The target is dUTP diphosphatase from Pseudomonadota.

Target sequence: MELKAKKFTPDAILPEYKTTGSAGADLCANETVVVKPGQATLIKLGIGFDIPKNHMMLLALRSSTPRKKGLFIPNGMGIIDSDYKGEFMLLVAPLGNEEVVVEKGERIAQTILVPCKHIVNADVEITKIVEVAELEESERGEGGFGSTGK

Starting minibinder: SEDEEELERVLAALLRIFAEQFPTYLSKGNLEAAEAFFRQFVEVYGLMGGDPEVVMRAAEEAEREVSS

Here is the predicted structure of the unmutated complex.
Amino acid sequence: MELKAKKFTPDAILPEYKTTGSAGADLCANETVVVKPGQATLIKLGIGFDIPKNHMMLLALRSSTPRKKGLFIPNGMGIIDSDYKGEFMLLVAPLGNEEVVVEKGERIAQTILVPCKHIVNADVEITKIVEVAELEESERGEGGFGSTGK
Amino acid sequence: SEDEEELERVLAALLRIFAEQFPTYLSKGNLEAAEAFFRQFVEVYGLMGGDPEVVMRAAEEAEREVSS
């Protein structure tokens, strides 16, 4: 099965699985940022996915990142629902009291496609296609905010 | 079945991530990072049908190794 990915900039780095059958794929920072102590910082990863229904994607640090860079994810891990079509972003904070620089192109995260247990045995079924003027925002019912009927 | 094999691979990968990262948060003495990672990991692992006691045992093992 193929997992469809979108680059959000032309130079974004497509994820790769290190070994066949690996559950996780590495993601790279798509910008250079300074991660300051005392606050959480979002880092754009330049990639988004067409996440299958009844699945979600987890976003974790690479195994070595906490030790080598001294970073953590303040909410533990990123959880990305199948209705999210935006750019993956990594939320990080320093483990210590020093600033941490993350360079564009640096492999800092991994993502894992995960089946959702509470949707066990849900078959993929053909859904009715309905024309809409705007796509529905996930948790913001006002995703069309600022849109006008031009 | 393929769904059961995929789930088992994902659960094993999650436990590997936990075993590799949780001890670092402990050894660096950052309890906020350790608690956030542990809490979120247990929740995700359970949502996938994993036994949360497996994660609890892994956390206890990491605590013993960091304390030694």

Every structure and binding outcome described here came from prediction, with nothing measured in a lab.

## Candidate 1: K28R

Replacing K28 with arginine, in the binder's first helix, raised computed binding. The lysine had only brushed the target's P66, R67 and L95, whereas the arginine made a hydrogen bond to the backbone of R67. Both side chains are positive, so the benefit probably came from arginine's longer reach and extra hydrogen-bond donors. This design became the template for the next candidates.

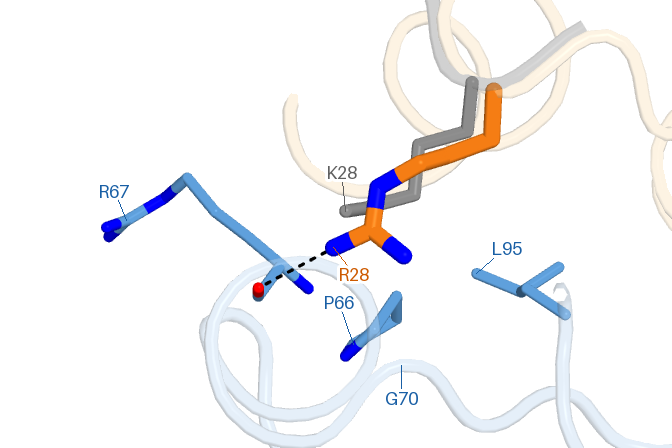
K28R beside the target's P66, R67, G70 and L95, with the old side chain in gray, the new one in orange and target residues in blue. These views use one predicted model apiece and draw its polar contacts as dashes; only those that persist from model to model count as bonds in the text.

## Candidate 2: N30H

With N30H, in the loop after the first helix, computed binding went down. The asparagine had rested against the target's L95 and hydrogen-bonded to its backbone. Histidine stayed against L95 and also reached the target's F72, but the hydrogen bond disappeared. The bulkier ring seems to have been a poorer fit despite the added contact, and the template kept N30.

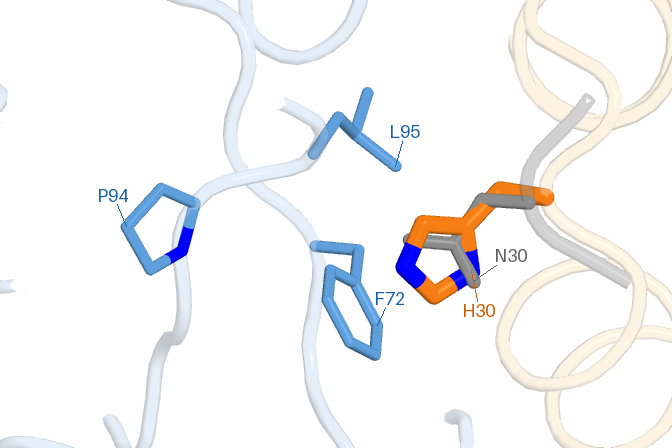
N30H with the target's F72, P94 and L95.

## Candidate 3: I17L, R28E, N30H and F37Q

These four replacements together sent computed binding sharply down. In the first helix, leucine at 17 leaned on the target's S63 instead of Q110, and glutamate at 28 gave up the bond to the target's R67. In the second helix, F37 had grazed the target's G76 and M77, while glutamine grazed only G76. The binder's T24 and M48 also slipped off the target's P66 and P115, respectively, although its L47 gained a backbone hydrogen bond to K117.

This time H30 did bond to the backbone of the target's L95, so histidine was not incapable of that interaction. No single replacement could be blamed for the drop, and none was kept.

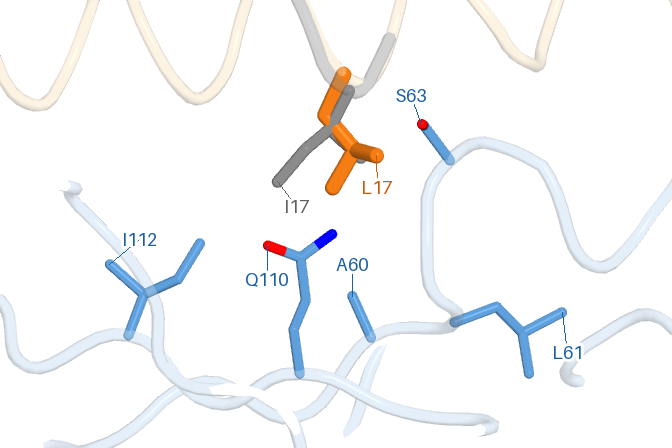
I17L with the target's A60, L61, S63, Q110 and I112.

## Candidate 4: T24A

Computed binding fell steeply when T24, in the first helix, became alanine. The threonine had nestled against the target's P66 and R67, and without it the binder could no longer be placed reliably. Alanine is generally comfortable in a helix, which suggests that the trouble was the lost bulk of threonine's methyl and hydroxyl groups. T24 stayed.

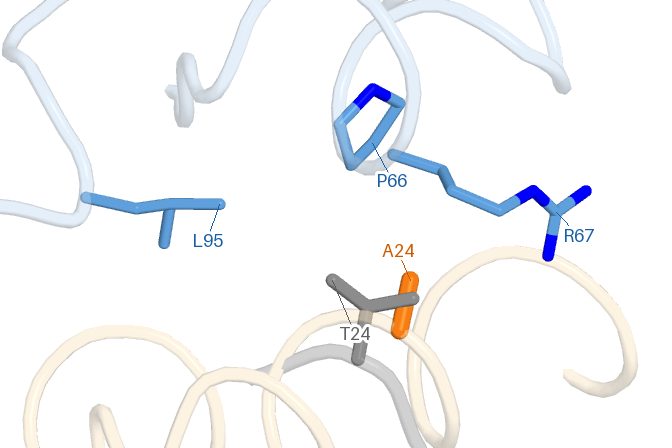
T24A next to the target's P66, R67 and L95.

## Candidate 5: E6M, I17S, Y25I and A36Q

This set also brought a large fall in computed binding, and the predicted complex became too uncertain to read new contacts from. In the template, the binder's I17 had lain against the target's Q110, and Y25 had covered the nonpolar trio P66, F72 and L95. The binder's E6 had only skimmed the target's V124 and E125, as had A36 with P74, N75 and G76. Shrinking two contact residues while enlarging A36 could have spoiled the fit in several ways, which this candidate could not separate. All four were dropped.

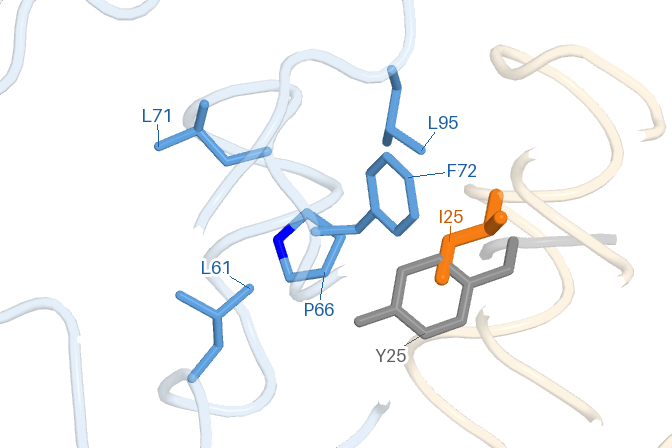
Y25I among the target's L61, P66, L71, F72 and L95.

## Candidate 6: A33Y

A33Y, in the second helix, drove computed binding far down. The alanine had sat directly against the target's F72, and the tyrosine version had no dependable docked arrangement. Two aromatic rings can pair well when there is space for both, but here a methyl group apparently filled the available room. The template retained A33.

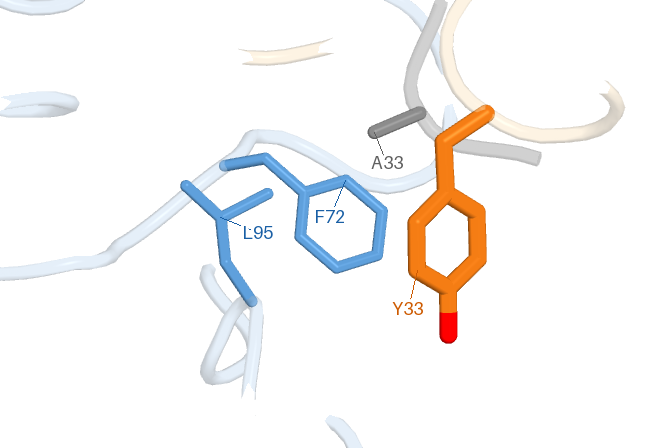
A33Y near the target's F72 and L95, with the variant laid onto the earlier design's pose.

## Candidate 7: Y25H, R28K, Q40M and L47E

Computed binding dropped heavily with this combination, leaving the binder's placement unresolved. Y25H put a smaller, more polar ring where tyrosine had met the target's P66, F72 and L95, and R28K undid the first gain. The binder's Q40 had lain over the target's G76 and M77 and hydrogen-bonded to the backbone of N75, a bond that methionine's side chain cannot donate. Its L47 had been in only light contact with the target's K117. The losses may have added up, and the template was left alone.

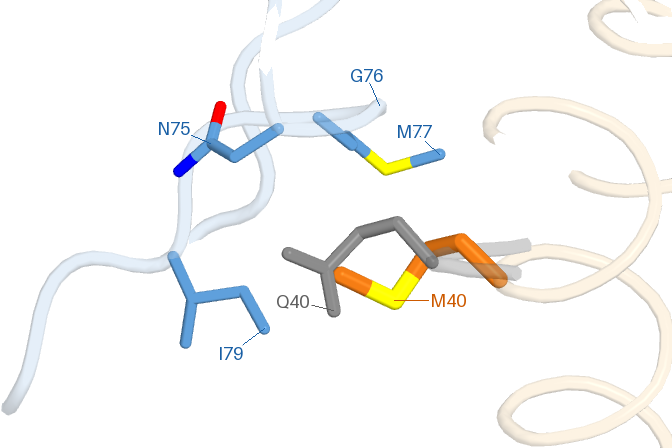
Q40M alongside the target's N75, G76, M77 and I79.

## Candidate 8: R9S

Swapping R9 for serine in the first helix left computed binding essentially level. Arginine had made glancing contact with the target's G21, and serine did the same with A23. Since losing both length and charge mattered so little, this position appeared to lie on the fringe of the interface. R9 remained in the template.

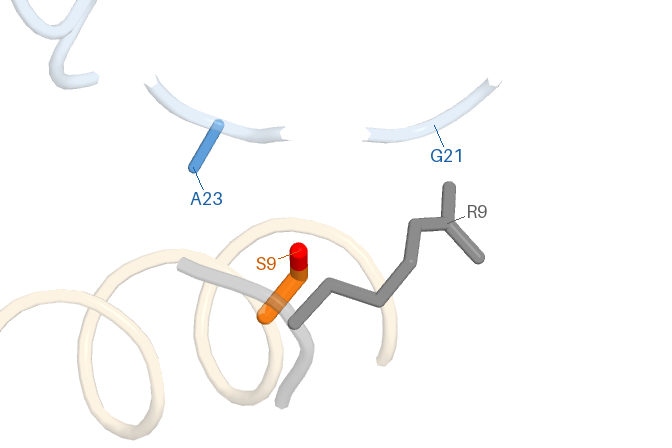
R9S near the target's G21 and A23.

## Candidate 9: Q21Y

Q21Y, midway along the first helix's contact face, lowered computed binding by a wide margin. The glutamine had hydrogen-bonded to the backbones of the target's L61 and R62 while lying against S63 and P66. Tyrosine kept those last two contacts, and both bonded to and pressed against L61, but it lost the bond to R62. Elsewhere, the binder's E20 gained a salt bridge to the target's R67, and its F41 came away from M77.

The likely lesson was that a compact amide, able to both donate and accept hydrogen bonds, suited this stretch of backbone better than a large ring. Q21 was retained.

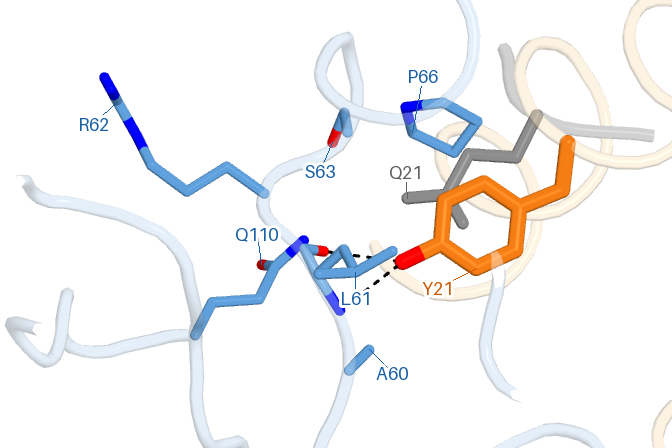
Q21Y with the target's A60, L61, R62, S63, P66 and Q110.

## Candidate 10: E43R

Computed binding went up with E43R in the second helix. The glutamate had made no lasting contact, the arginine merely brushed the target's I79, and the binder's M48 actually lost its contact with the target's P115. Those changes did not explain the gain. One possibility is that turning a negative charge positive helped near the target's acidic E134, although no salt bridge was seen. This design took over as the template.

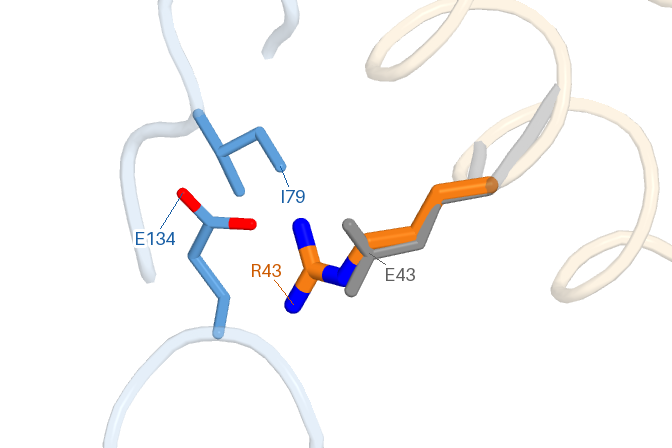
E43R near the target's I79 and E134, with the old binder laid onto the new pose.

## Candidate 11: R43K

Putting lysine at the same position made no appreciable difference to computed binding. The faint contact with the target's I79 vanished, and nothing replaced it. That fitted the idea that charge mattered more at 43 than any particular contact. The template continued with R43.

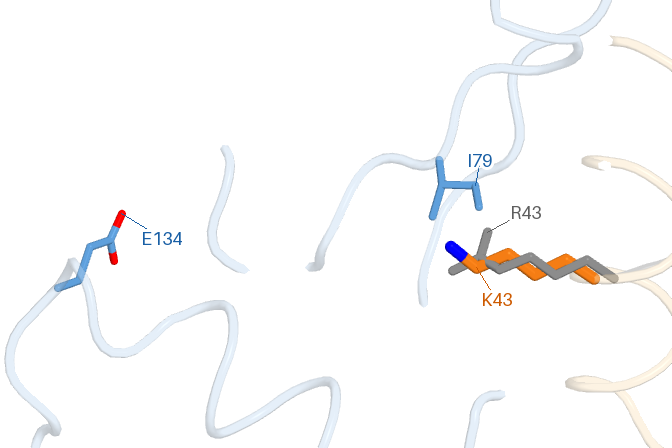
R43K near the target's I79 and E134.

## Candidate 12: R28E

On its own, R28E moved computed binding down. The hydrogen bond to the backbone of the target's R67 was lost, leaving only a light touch on L95. Glutamate might look like a natural partner for a target arginine, but the useful interaction had been with the backbone, presumably a carbonyl oxygen that needed a donor. A shorter, negatively charged side chain could not supply one, and R28 stayed.

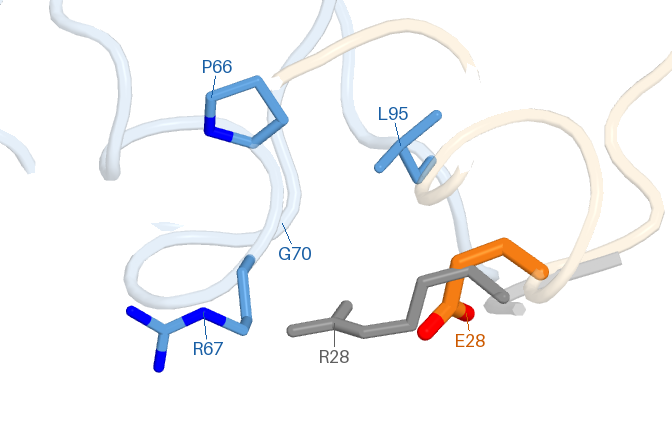
R28E beside the target's P66, R67, G70 and L95.

## Candidate 13: L7R, F41M, M56R and E63R

Computed binding rose with these four replacements. In the second helix, methionine at 41 took over phenylalanine's contact with the target's M77. None of the new arginines held on to the target: position 7 lost a slight contact with P115, and binder positions 56 and 63, in the third helix, had none to begin with. Meanwhile, the binder's F37 settled onto the target's G76 and M77, its M48 regained P115, and its L14 left L58.

A flexible methionine may have let the second helix seat more closely, or the added positive charge may have helped. The credit could not be divided, and all four entered the template.

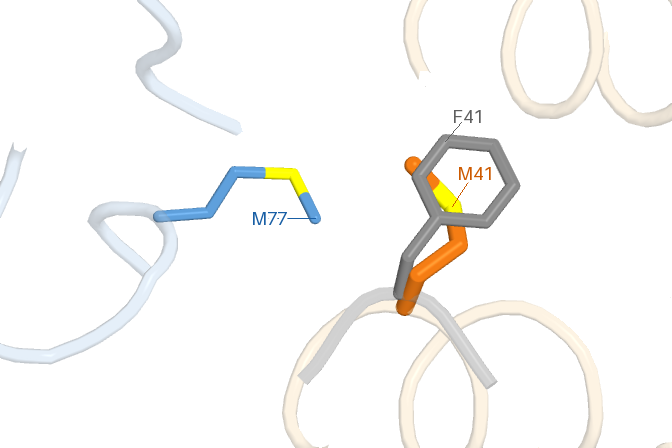
F41M against the target's M77.

## Candidate 14: I17L

Tested alone, I17L held computed binding about steady. Isoleucine's firm contact with the target's Q110 gave way to lighter ones with A60, L61, S63 and Q110, and the binder's E20 eased off S63. The site evidently accepted either branching pattern, making this replacement an unlikely sole cause of the fall in candidate 3. The template kept I17.

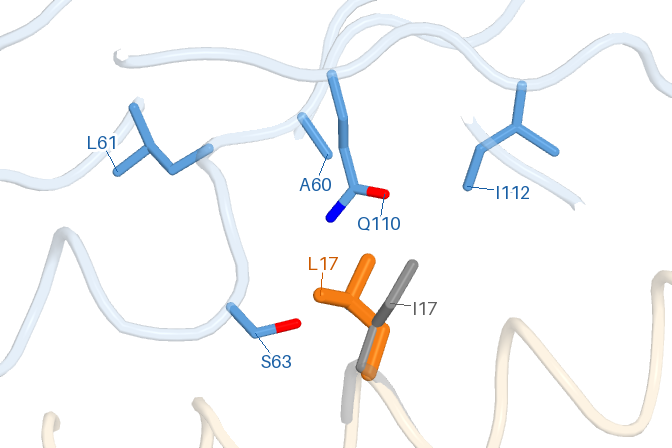
I17L among the target's A60, L61, S63, Q110 and I112.

## Candidate 15: R7K, A13L, A33F and M48L

Here computed binding went down a long way, and no trustworthy complex emerged. In the template, the binder's R7 had been clear of the target, while A13 had grazed the target's A23, A33 had met F72, and M48 had lain against V114 and P115. A33F was a natural suspect, since tyrosine alone at that position had caused a similar fall, but the other replacements could have contributed. The set was discarded.

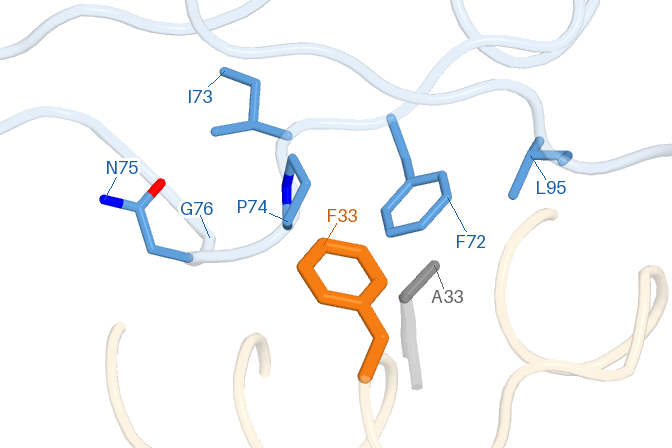
A33F with the target's F72, I73, P74, N75, G76 and L95.

## Candidate 16: S67N

Computed binding scarcely moved with S67N, at the end of the binder's third helix. Neither serine nor asparagine made a persistent contact with the target, so exchanging one small polar side chain for another had little to act on. The template was unchanged.

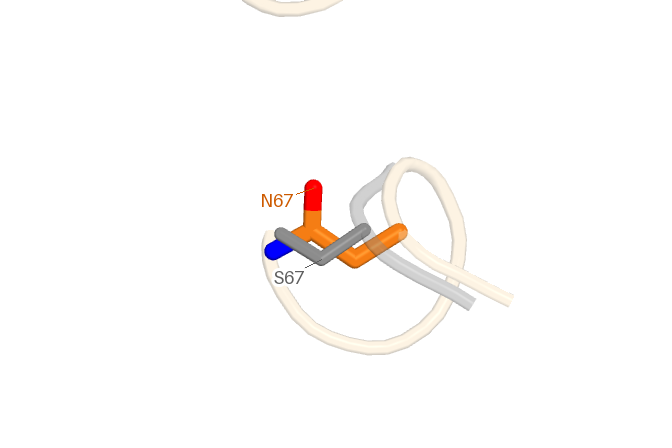
S67N, with no target residue close enough to be drawn.

## Candidate 17: R7M

R7M, early in the first helix, produced much the same computed binding as the template. Methionine skimmed the target's P115, which arginine had not, and the binder's L14 returned to the target's L58. These contacts brought no clear benefit, and the result suggested that the charge at 7 had not been essential to candidate 13's gain. R7 was left in place.

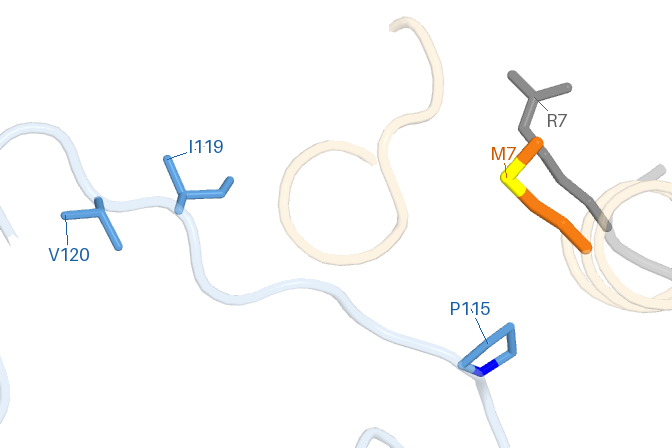
R7M near the target's P115, I119 and V120.

## Candidate 18: F37N

Replacing F37 with asparagine in the second helix cut computed binding severely. The phenylalanine had covered the target's G76 and M77, and the variant's position on the target became uncertain. Glycine leaves an open surface that a flat ring can lie on, and methionine offers a nonpolar neighbour. A small polar amide probably could not fill that role, and F37 was kept.

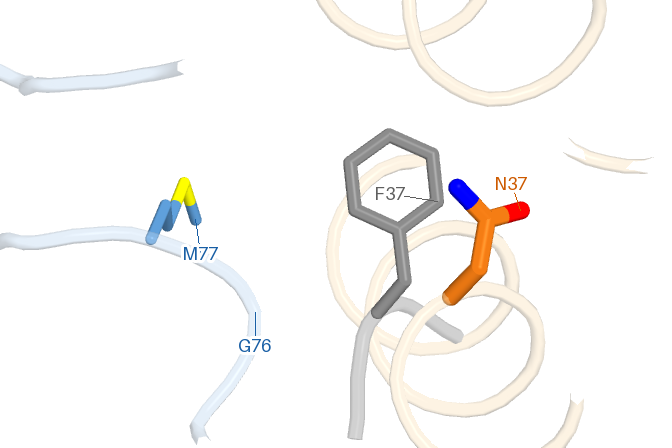
F37N beside the target's G76 and M77.

## The final design

Candidate 13 was the best overall, carrying L7R, K28R, F41M, E43R, M56R and E63R. Its computed binding was far above that of the starting design, and its interface was predicted with confidence.

Final sequence: SEDEEERERVLAALLRIFAEQFPTYLSRGNLEAAEAFFRQMVRVYGLMGGDPEVVRRAAEEARREVSS

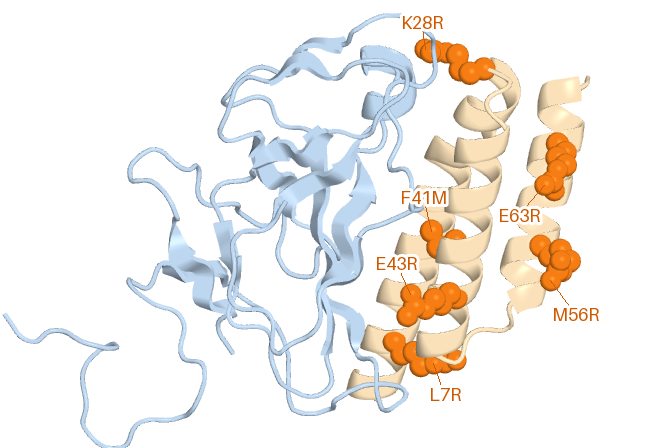
The whole final complex, with the target in pale blue, the binder in pale orange and the side chains that differ from the start as orange spheres.

## What the predictions favored

Along the binder's first helix and the following loop, the predictions favored polar side chains that reached the target's backbone: Q21 to L61 and R62, R28 to R67, and N30 to L95. Between them, T24 fitted against the target's P66 and R67, and Y25 covered P66, F72 and L95, although Y25 was only ever changed alongside other residues. Isoleucine and leucine both served at binder position 17.

On the second helix, the target's F72 called for a small partner at 33, while G76 and M77 favored the broad nonpolar ring of F37. The binder's Q40 added hydrogen bonds to the backbones of the target's N75 and M77. Its M41, V44, L47 and M48 formed a nonpolar strip across the target's M77, L58, I79, M56, V114 and P115, though their individual worth was not isolated. Position 43 did better with a positive charge, whereas binder positions 7, 9 and 67 tolerated the replacements tried singly.

The predictions argued against an aromatic ring at binder position 21 or 33, alanine at 24, histidine at 30, a small polar residue at 37, and glutamate at 28 or 43.